The starting design is an 86-residue minibinder set against a DUF3558 domain-containing protein from Nocardia.

The target sequence: MRTDVLRATMAAAAVALLAAGCGSTTEGEPTAAGSNTASTTRNLDEIEIFNPCSELSDEALESAGLDPSSKGVITDPPSGPSTWRVCNWTPSDKQFAIGVFSTSHTLEESRKNDDLTDFKDVTVGSREGLSFRDKSTPAGDGCYVAFAAEQGMFEISADWLRRGKRDVDICSIALDHAIELEPHLPK

The starting binder: LKERLKYIKELVEELMEEVEKHEDGEIPKDLIEKIEKKLEELFDEDDDDDDDDDDDDDLEDEIQIPLQNLRHLYRYLIQRHRLDSQ

Predicted starting complex, target first:
């Protein structure tokens, strides 16, 4: 009698686990999951993004081989929400420029951007990343490596400044700088 | 060549200031197209054909930096325009 009560209790617990099979609960659960879709998650106006123009330290830039005094501000609005903040730097020999694009947009959005091409999956430290270029940029002149962040993503651009020795793959330069900068960028 | 550098620096500064006026709102498509056209003109009119200034590394650096800033401005704008249109 006591043994049967214990079995019945365990069977009731097992039925609760399988209660999805009690009709609508199993099939209703997708409805609850449907209500949890990302339809409510991202208002880009409310996301504060990392500011590479003021929040990358001289030490971080130097660790990536960049000259902190070479900073160029592309966009860094002084107030209000922004979906992009962008600065660039050079190494001291000025062979190429490195842009840091901070954004609340995502890798998935970049994959759908028809202005971008030559997509390759890469890894940046522990992060999933993406290599690509603008269609408007000749192959071999410049490249991006982007990687995911909680805010959206970062893009590291590399672009030749001199016409000289272009025997190094510019996408490798972008990836190398992404790897060196990634530890200094928010998760 | 010095006059070309002055023109390029002033043009790039003006275009960046114009973009700043619109940073809180929608960037006019006409402004993006103007910048694209200027990039095509400036990079297509590479002064390699003029032999008077080919040997000046300091001047070459001075020209390339504002051109690269304009290119990065354009790249930012096309991504913003595409992604904001969703």
């Amino acid at each position: 009698m006591r043994t049967d009560v214990l079995r019945a209790t365990m069977a009731a617990a097992a039925v609760a686990l399988l209660a999805a099979g009690c009709g609508s609960t199993t099939e209703g659960e997708p409805t609850a999951a449907g209500s949890n879709t990302a339809s409510t998650t991202r208002n880009l106006d409310e996301i504060e993004i990392f500011n590479p123009c003021s929040e990358l330290s001289d030490e971080a830039l130097e660790s990536a081989g960049l000259d902190p005094s070479s900073k160029g501000v592309i966009t860094d609005p002084p107030s209000g929400p922004s979906t992009w903040r962008v600065c660039n730097w050079t190494p001291s020999d000025k062979q190429f420029a490195i842009g840091v694009f901070s954004t609340s947009h995502t890798l998935e959005e970049s994959r759908k951007n028809d202005d971008l091409t030559d997509f390759k999956d890469v890894t940046v430290g522990s992060r999933e990343g993406l290599s690509f270029r603008d269609k408007s940029t000749p192959a071999g002149d410049g490249c991006y490596v982007a990687f995911a962040a909680e805010q959206g993503m970062f893009e590291i651009s590399a672009d030749w400044l001199r016409r000289g020795k272009r025997d190094v793959d510019i996408c490798s330069i972008a990836l190398d700088h992404a790897i060196e900068l990634e530890p200094h960028l928010p998760k | 060549l010095k006059e070309r550098l002055k023109y390029i620096k002033e043009l790039v500064e003006e275009l960046m200031e114009e973009v700043e006026k619109h940073e809180d709102g929608e960037i006019p498509k006409d402004l993006i197209e103007k910048i694209e056209k200027k990039l095509e003109e400036l990079f297509d009119e590479d002064d390699d054909d003029d032999d008077d200034d080919d040997d000046d590394d300091d001047l070459e650096d001075e020209i390339q930096i504002p051109l690269q800033n304009l290119r990065h401005l354009y790249r930012y704008l096309i991504q913003r325009h595409r992604l904001d249109s969703q």

The binder lays its third helix across the target's β-strands. Along that helix, Asn69 and His72 hydrogen-bond to target Asn88, Arg75 pairs with target Asp134 and Asp159, and Tyr76, Gln79 and Arg80 gather around target Trp84. Met16 in the first helix and Glu23 in a loop add contacts from the side. Every structure and binding outcome here is computed, and none has been measured. Each mutant is built on the best design so far, the incumbent, and compared with it.

## Q79W

Predicted affinity following Q79W turns out far lower. Binder Gln79 rests against target Trp84 and hydrogen-bonds to Glu155. With tryptophan, no reliable bound arrangement emerges, so we can only infer that the ring is too bulky or that the polar contact is missed.

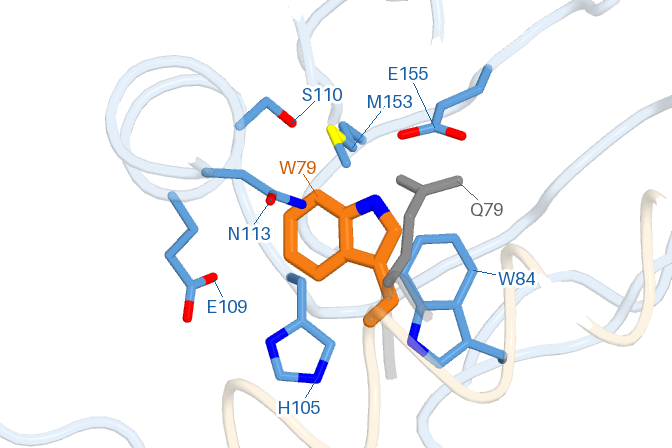
The Q79W substitution near target Trp84 and Glu155, with the old side chain gray, the new one orange and target residues blue. In every panel, a dashed line is a polar contact in that particular model; some don't hold up in repeat predictions, and the text doesn't count them.

## L73I

Next comes L73I, and predicted binding holds about steady. Leucine and isoleucine both lie against target Ile74, although binder Tyr76 loses touch with target Val86. This hydrophobic contact seems to accept either branching pattern, and the incumbent stays.

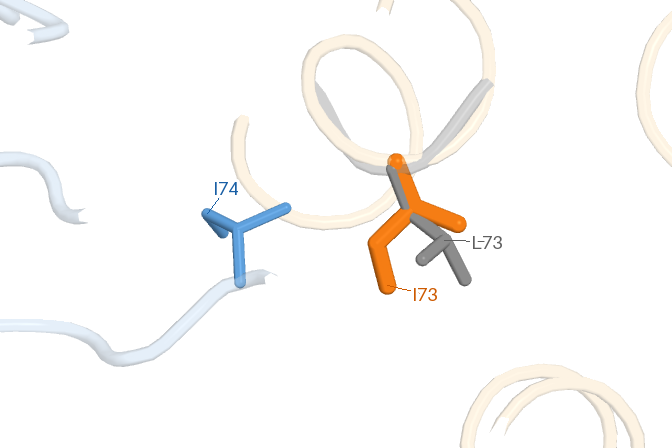
The L73I substitution beside target Ile74.

## E23D

The E23D mutant's computed affinity seems about the same as the incumbent's. The shorter acid still meets target Pro77 but drops the hydrogen bond to Thr75, while binder Asp47 gains a salt bridge to target Arg163. Either the lost bond matters little or the gain offsets it. We keep Glu23.

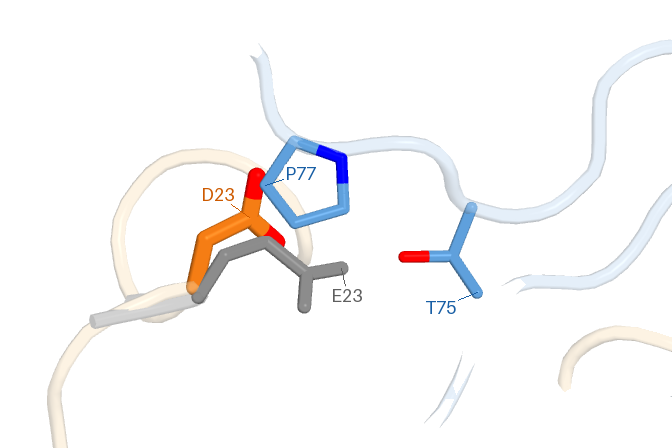
The E23D substitution with target Thr75 and Pro77.

## L83M

Carrying L83M, the binder is predicted to bind better than the incumbent. Leucine at this end of the third helix touches target His105 and Glu109. Methionine keeps those contacts and also reaches Trp84 and Ser110, suggesting that its longer, flexible chain fills the space more fully. This mutant becomes the incumbent.

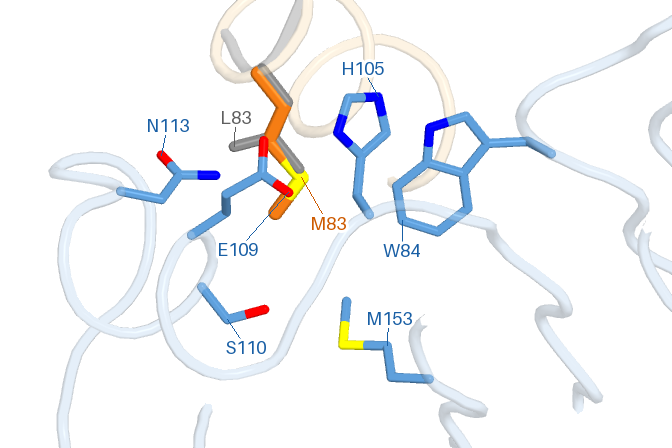
The L83M substitution among target Trp84, His105, Glu109 and Ser110.

## H72F

Per the model, H72F probably enhances recognition of the target. Binder His72 sits against target Ile74, Asn88 and Phe101 and hydrogen-bonds to Asn88, Ser157 and Asp159. Phenylalanine cannot form those bonds, but it stays in contact with the same residues and adds Ala97 and Gly99. Covering this partly hydrophobic patch is apparently worth more than the polar network. Phe72 is carried forward.

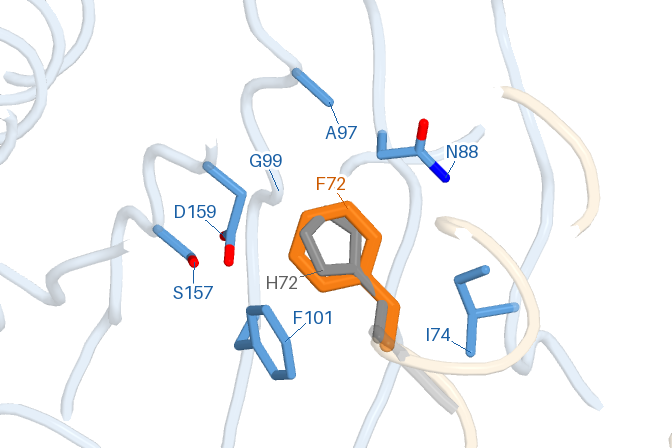
The H72F substitution with target Ile74, Asn88, Ala97, Gly99 and Phe101.

## R80I

Bearing the R80I substitution, the binder is expected to bind far less strongly. Binder Arg80 lies against target Trp84, and with isoleucine the complex can no longer be placed with confidence. Arginine offers an aromatic ring a long chain and a flat, positive tip, which a short branched residue presumably cannot replace. Arg80 stays.

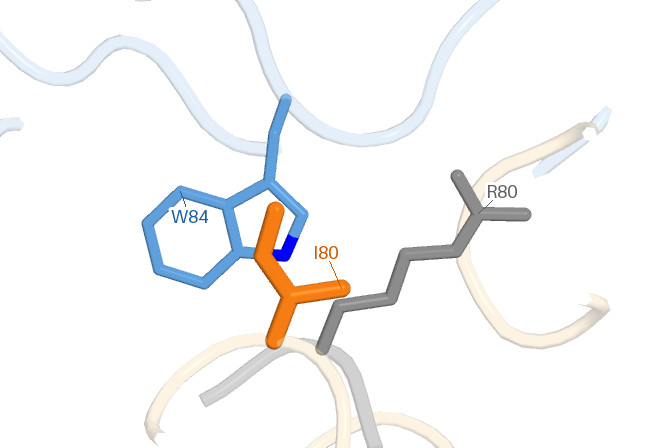
The R80I substitution beside target Trp84.

## Q64E, F72Q and Y76F

Following Q64E, F72Q and Y76F together, predicted affinity turns out far lower. Binder position 64 only grazes target Leu161, before and after. Gln72 hydrogen-bonds to target Asn88 and Ser157 but gives up the packing against Ala97 and Gly99. Phe76 keeps tyrosine's contacts with target Thr75 and Trp84. The reduced coverage at position 72 is a plausible cause, but this mutant cannot separate the three substitutions, and the incumbent stands.

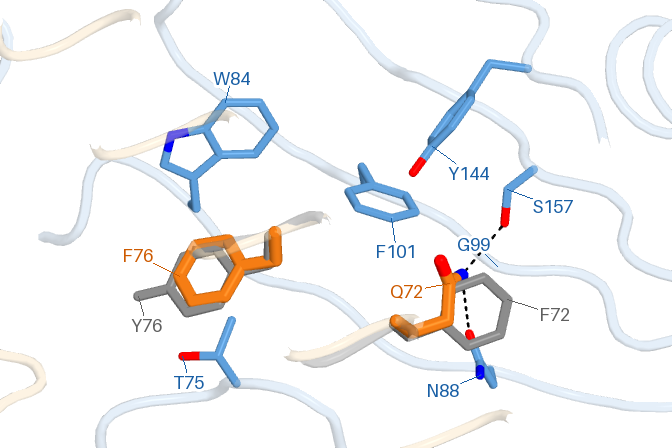
The F72Q and Y76F substitutions with target Thr75, Trp84, Asn88, Phe101 and Ser157.

## D57E

We turn to D57E, where modelled binding is essentially unchanged. In this comparison, both acids merely brush target Arg162, so the extra length seems to buy nothing. Binder Arg75 picks up a hydrogen bond to target Ser157 without evident benefit, and we retain Asp57.

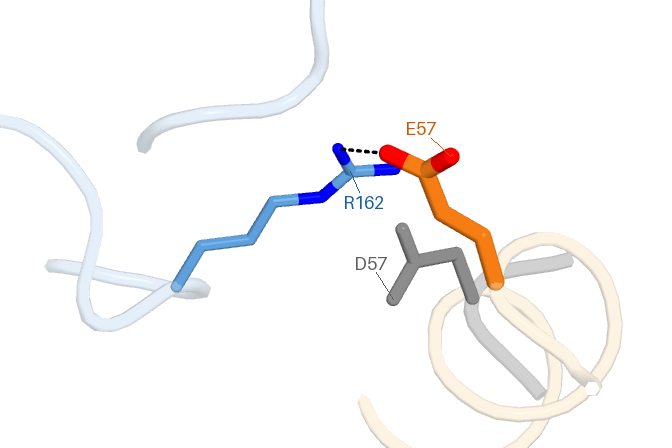
The D57E substitution near target Arg162.

## Q64E

On its own, Q64E seemingly gives a higher predicted affinity than the incumbent's. Where glutamine hardly reaches target Leu161, glutamate settles against Leu161 and Arg162 and hydrogen-bonds to the Arg162 backbone. Binder Asp57, Glu60 and Asp61 also gain contacts with target Arg162 or Arg163, as though the added negative charge draws this acidic stretch toward the basic loop.

Glu64 joins the incumbent. The triple mutant's decline therefore probably arose from F72Q, Y76F or the combination.

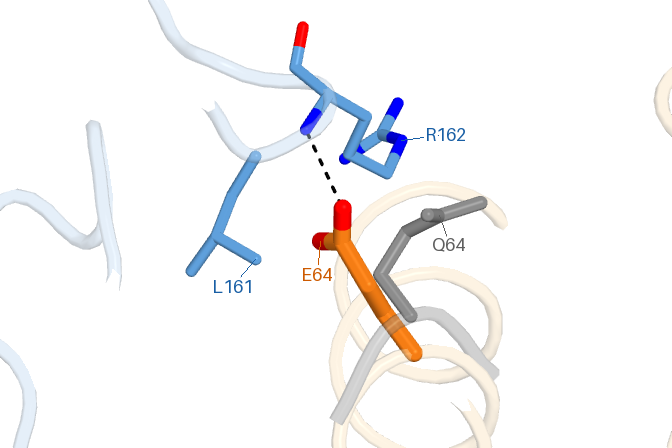
The Q64E substitution with target Leu161 and Arg162.

## E64M

Carrying E64M, the binder is impaired in predicted binding. Methionine has length but no charge. It loses the hydrogen bond to the backbone of target Arg162 and only skims Leu161, while binder Glu60 and Asp61 shed contacts with the loop's arginines. Like glutamine, it seems unable to hold the loop close, so Glu64 remains.

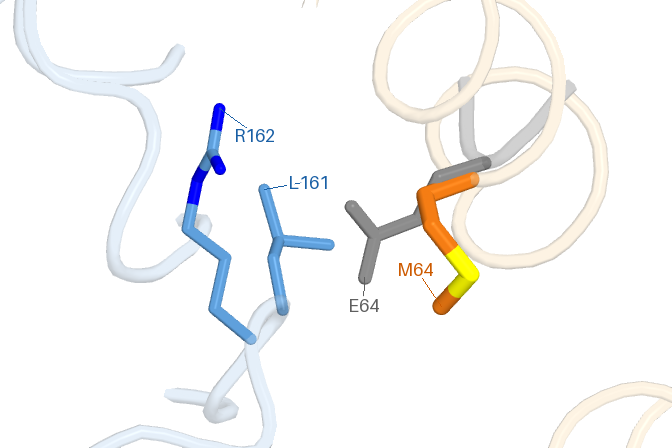
The E64M substitution with target Leu161 and Arg162.

## E64D

According to the model, E64D probably impairs recognition, and by a large margin. Aspartate forms a salt bridge with target Arg162, yet glutamate's packing and backbone hydrogen bond disappear, as do the bridges from binder Asp57 and Asp61 to that arginine. Charge alone is evidently not enough, and the position appears to need glutamate's reach too. The incumbent is unchanged.

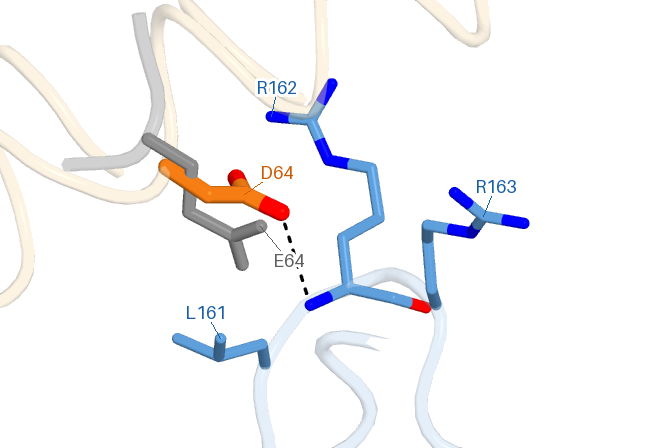
The E64D substitution with target Leu161, Arg162 and Arg163.

## F72M

Bearing F72M, the binder is predicted to bind with about the same strength. Methionine keeps the contacts with target Ile74, Asn88 and Phe101 and lets go of Ala97 and Gly99. Those last contacts thus seem dispensable, which weakens them as an explanation for the earlier F72Q mutant. What phenylalanine and methionine share is nonpolar bulk, and that may be the real preference. We keep Phe72.

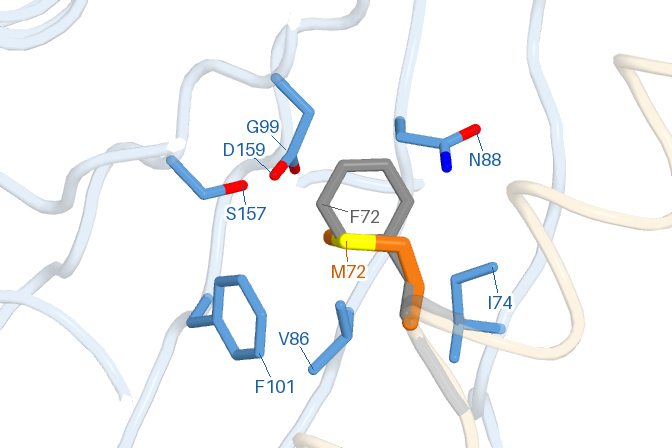
The F72M substitution with target Ile74, Asn88, Gly99 and Phe101.

## D24H, I78R and R82W

Following D24H, I78R and R82W, computed affinity turns out higher. Binder Asp24 has no lasting contact with the target, whereas His24 touches Gly80. Ile78 scarcely reaches target Asp115 and Asp134, but Arg78 forms salt bridges with both and rests against Ser136. Trp82 gives up the old arginine's bridge to Asp115, stays against target Asn113 and adds Lys112.

In effect, position 78 takes over the pairing with Asp115 and extends it. That is chemically sensible, though we cannot credit any one substitution. All three enter the incumbent.

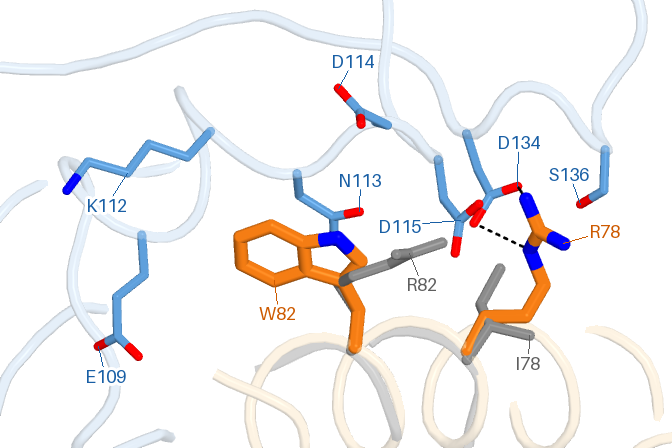
The I78R and R82W substitutions with target Lys112, Asn113, Asp115, Asp134 and Ser136.

## E64D, L73F and W82F

Now we combine E64D, L73F and W82F, and predicted binding worsens. Asp64 keeps the backbone hydrogen bond to target Arg162 this time but loses Leu161. Phe73 still meets target Ile74, and Phe82 still meets Lys112 and Asn113, while binder Arg78 packs less closely against its aspartate partners. E64D is the natural suspect, having hurt on its own, but the other substitutions may contribute. None is retained.

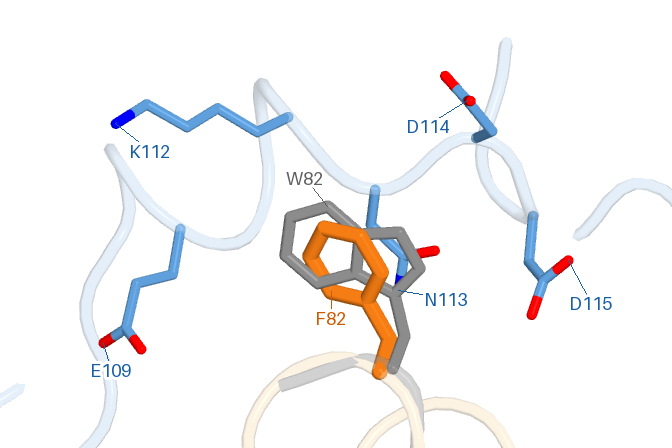
The W82F substitution with target Lys112 and Asn113.

## M16K

The M16K mutant's predicted affinity appears to match the incumbent's. Binder Met16 leans on target Ile74, whereas lysine hydrogen-bonds to the backbone of Val73. This flanking position seems able to trade a hydrophobic contact for a polar one at little cost, and Met16 stays.

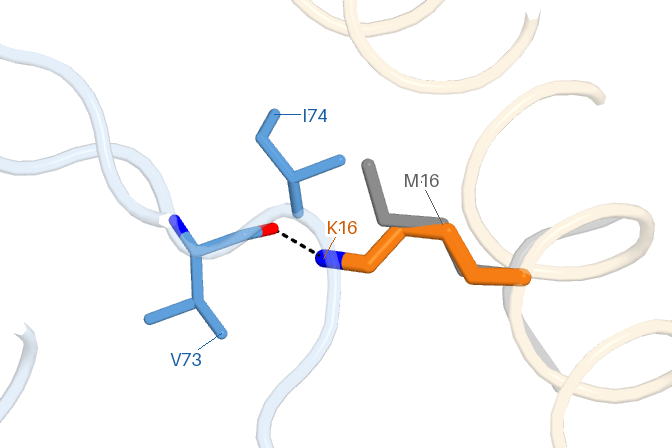
The M16K substitution with target Val73 and Ile74.

## The resulting design

The best design overall carries D24H, Q64E, H72F, I78R, R82W and L83M. It has a confidently modelled interface and is predicted to bind far better than the starting design.

Its sequence: LKERLKYIKELVEELMEEVEKHEHGEIPKDLIEKIEKKLEELFDEDDDDDDDDDDDDDLEDEIEIPLQNLRFLYRYLRQRHWMDSQ

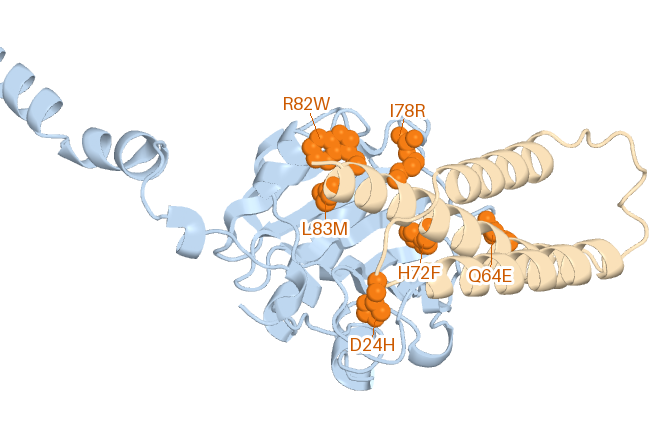
The whole final complex, with the target pale blue, the binder pale orange and the side chains that differ from the start shown as orange spheres.

So what does this target want? The predictions favor a helix that matches its changing chemistry. At one end, the target's Leu161 to Arg163 loop suits an acidic stretch that includes glutamate at binder position 64, where shorter or uncharged side chains fare worse. In the middle, position 72 does best with a sizeable nonpolar residue, phenylalanine or methionine, against target Ile74 and Phe101.

Further along, binder Arg75 and Arg78 meet the target's aspartates, although Arg78 is supported only in company with His24 and Trp82. Around target Trp84, the predictions favor keeping Gln79 and Arg80 and placing methionine at 83, while avoiding tryptophan at 79 and isoleucine at 80. Binder positions 16, 23, 57 and 73 tolerate the single substitutions tried, with no predicted gain.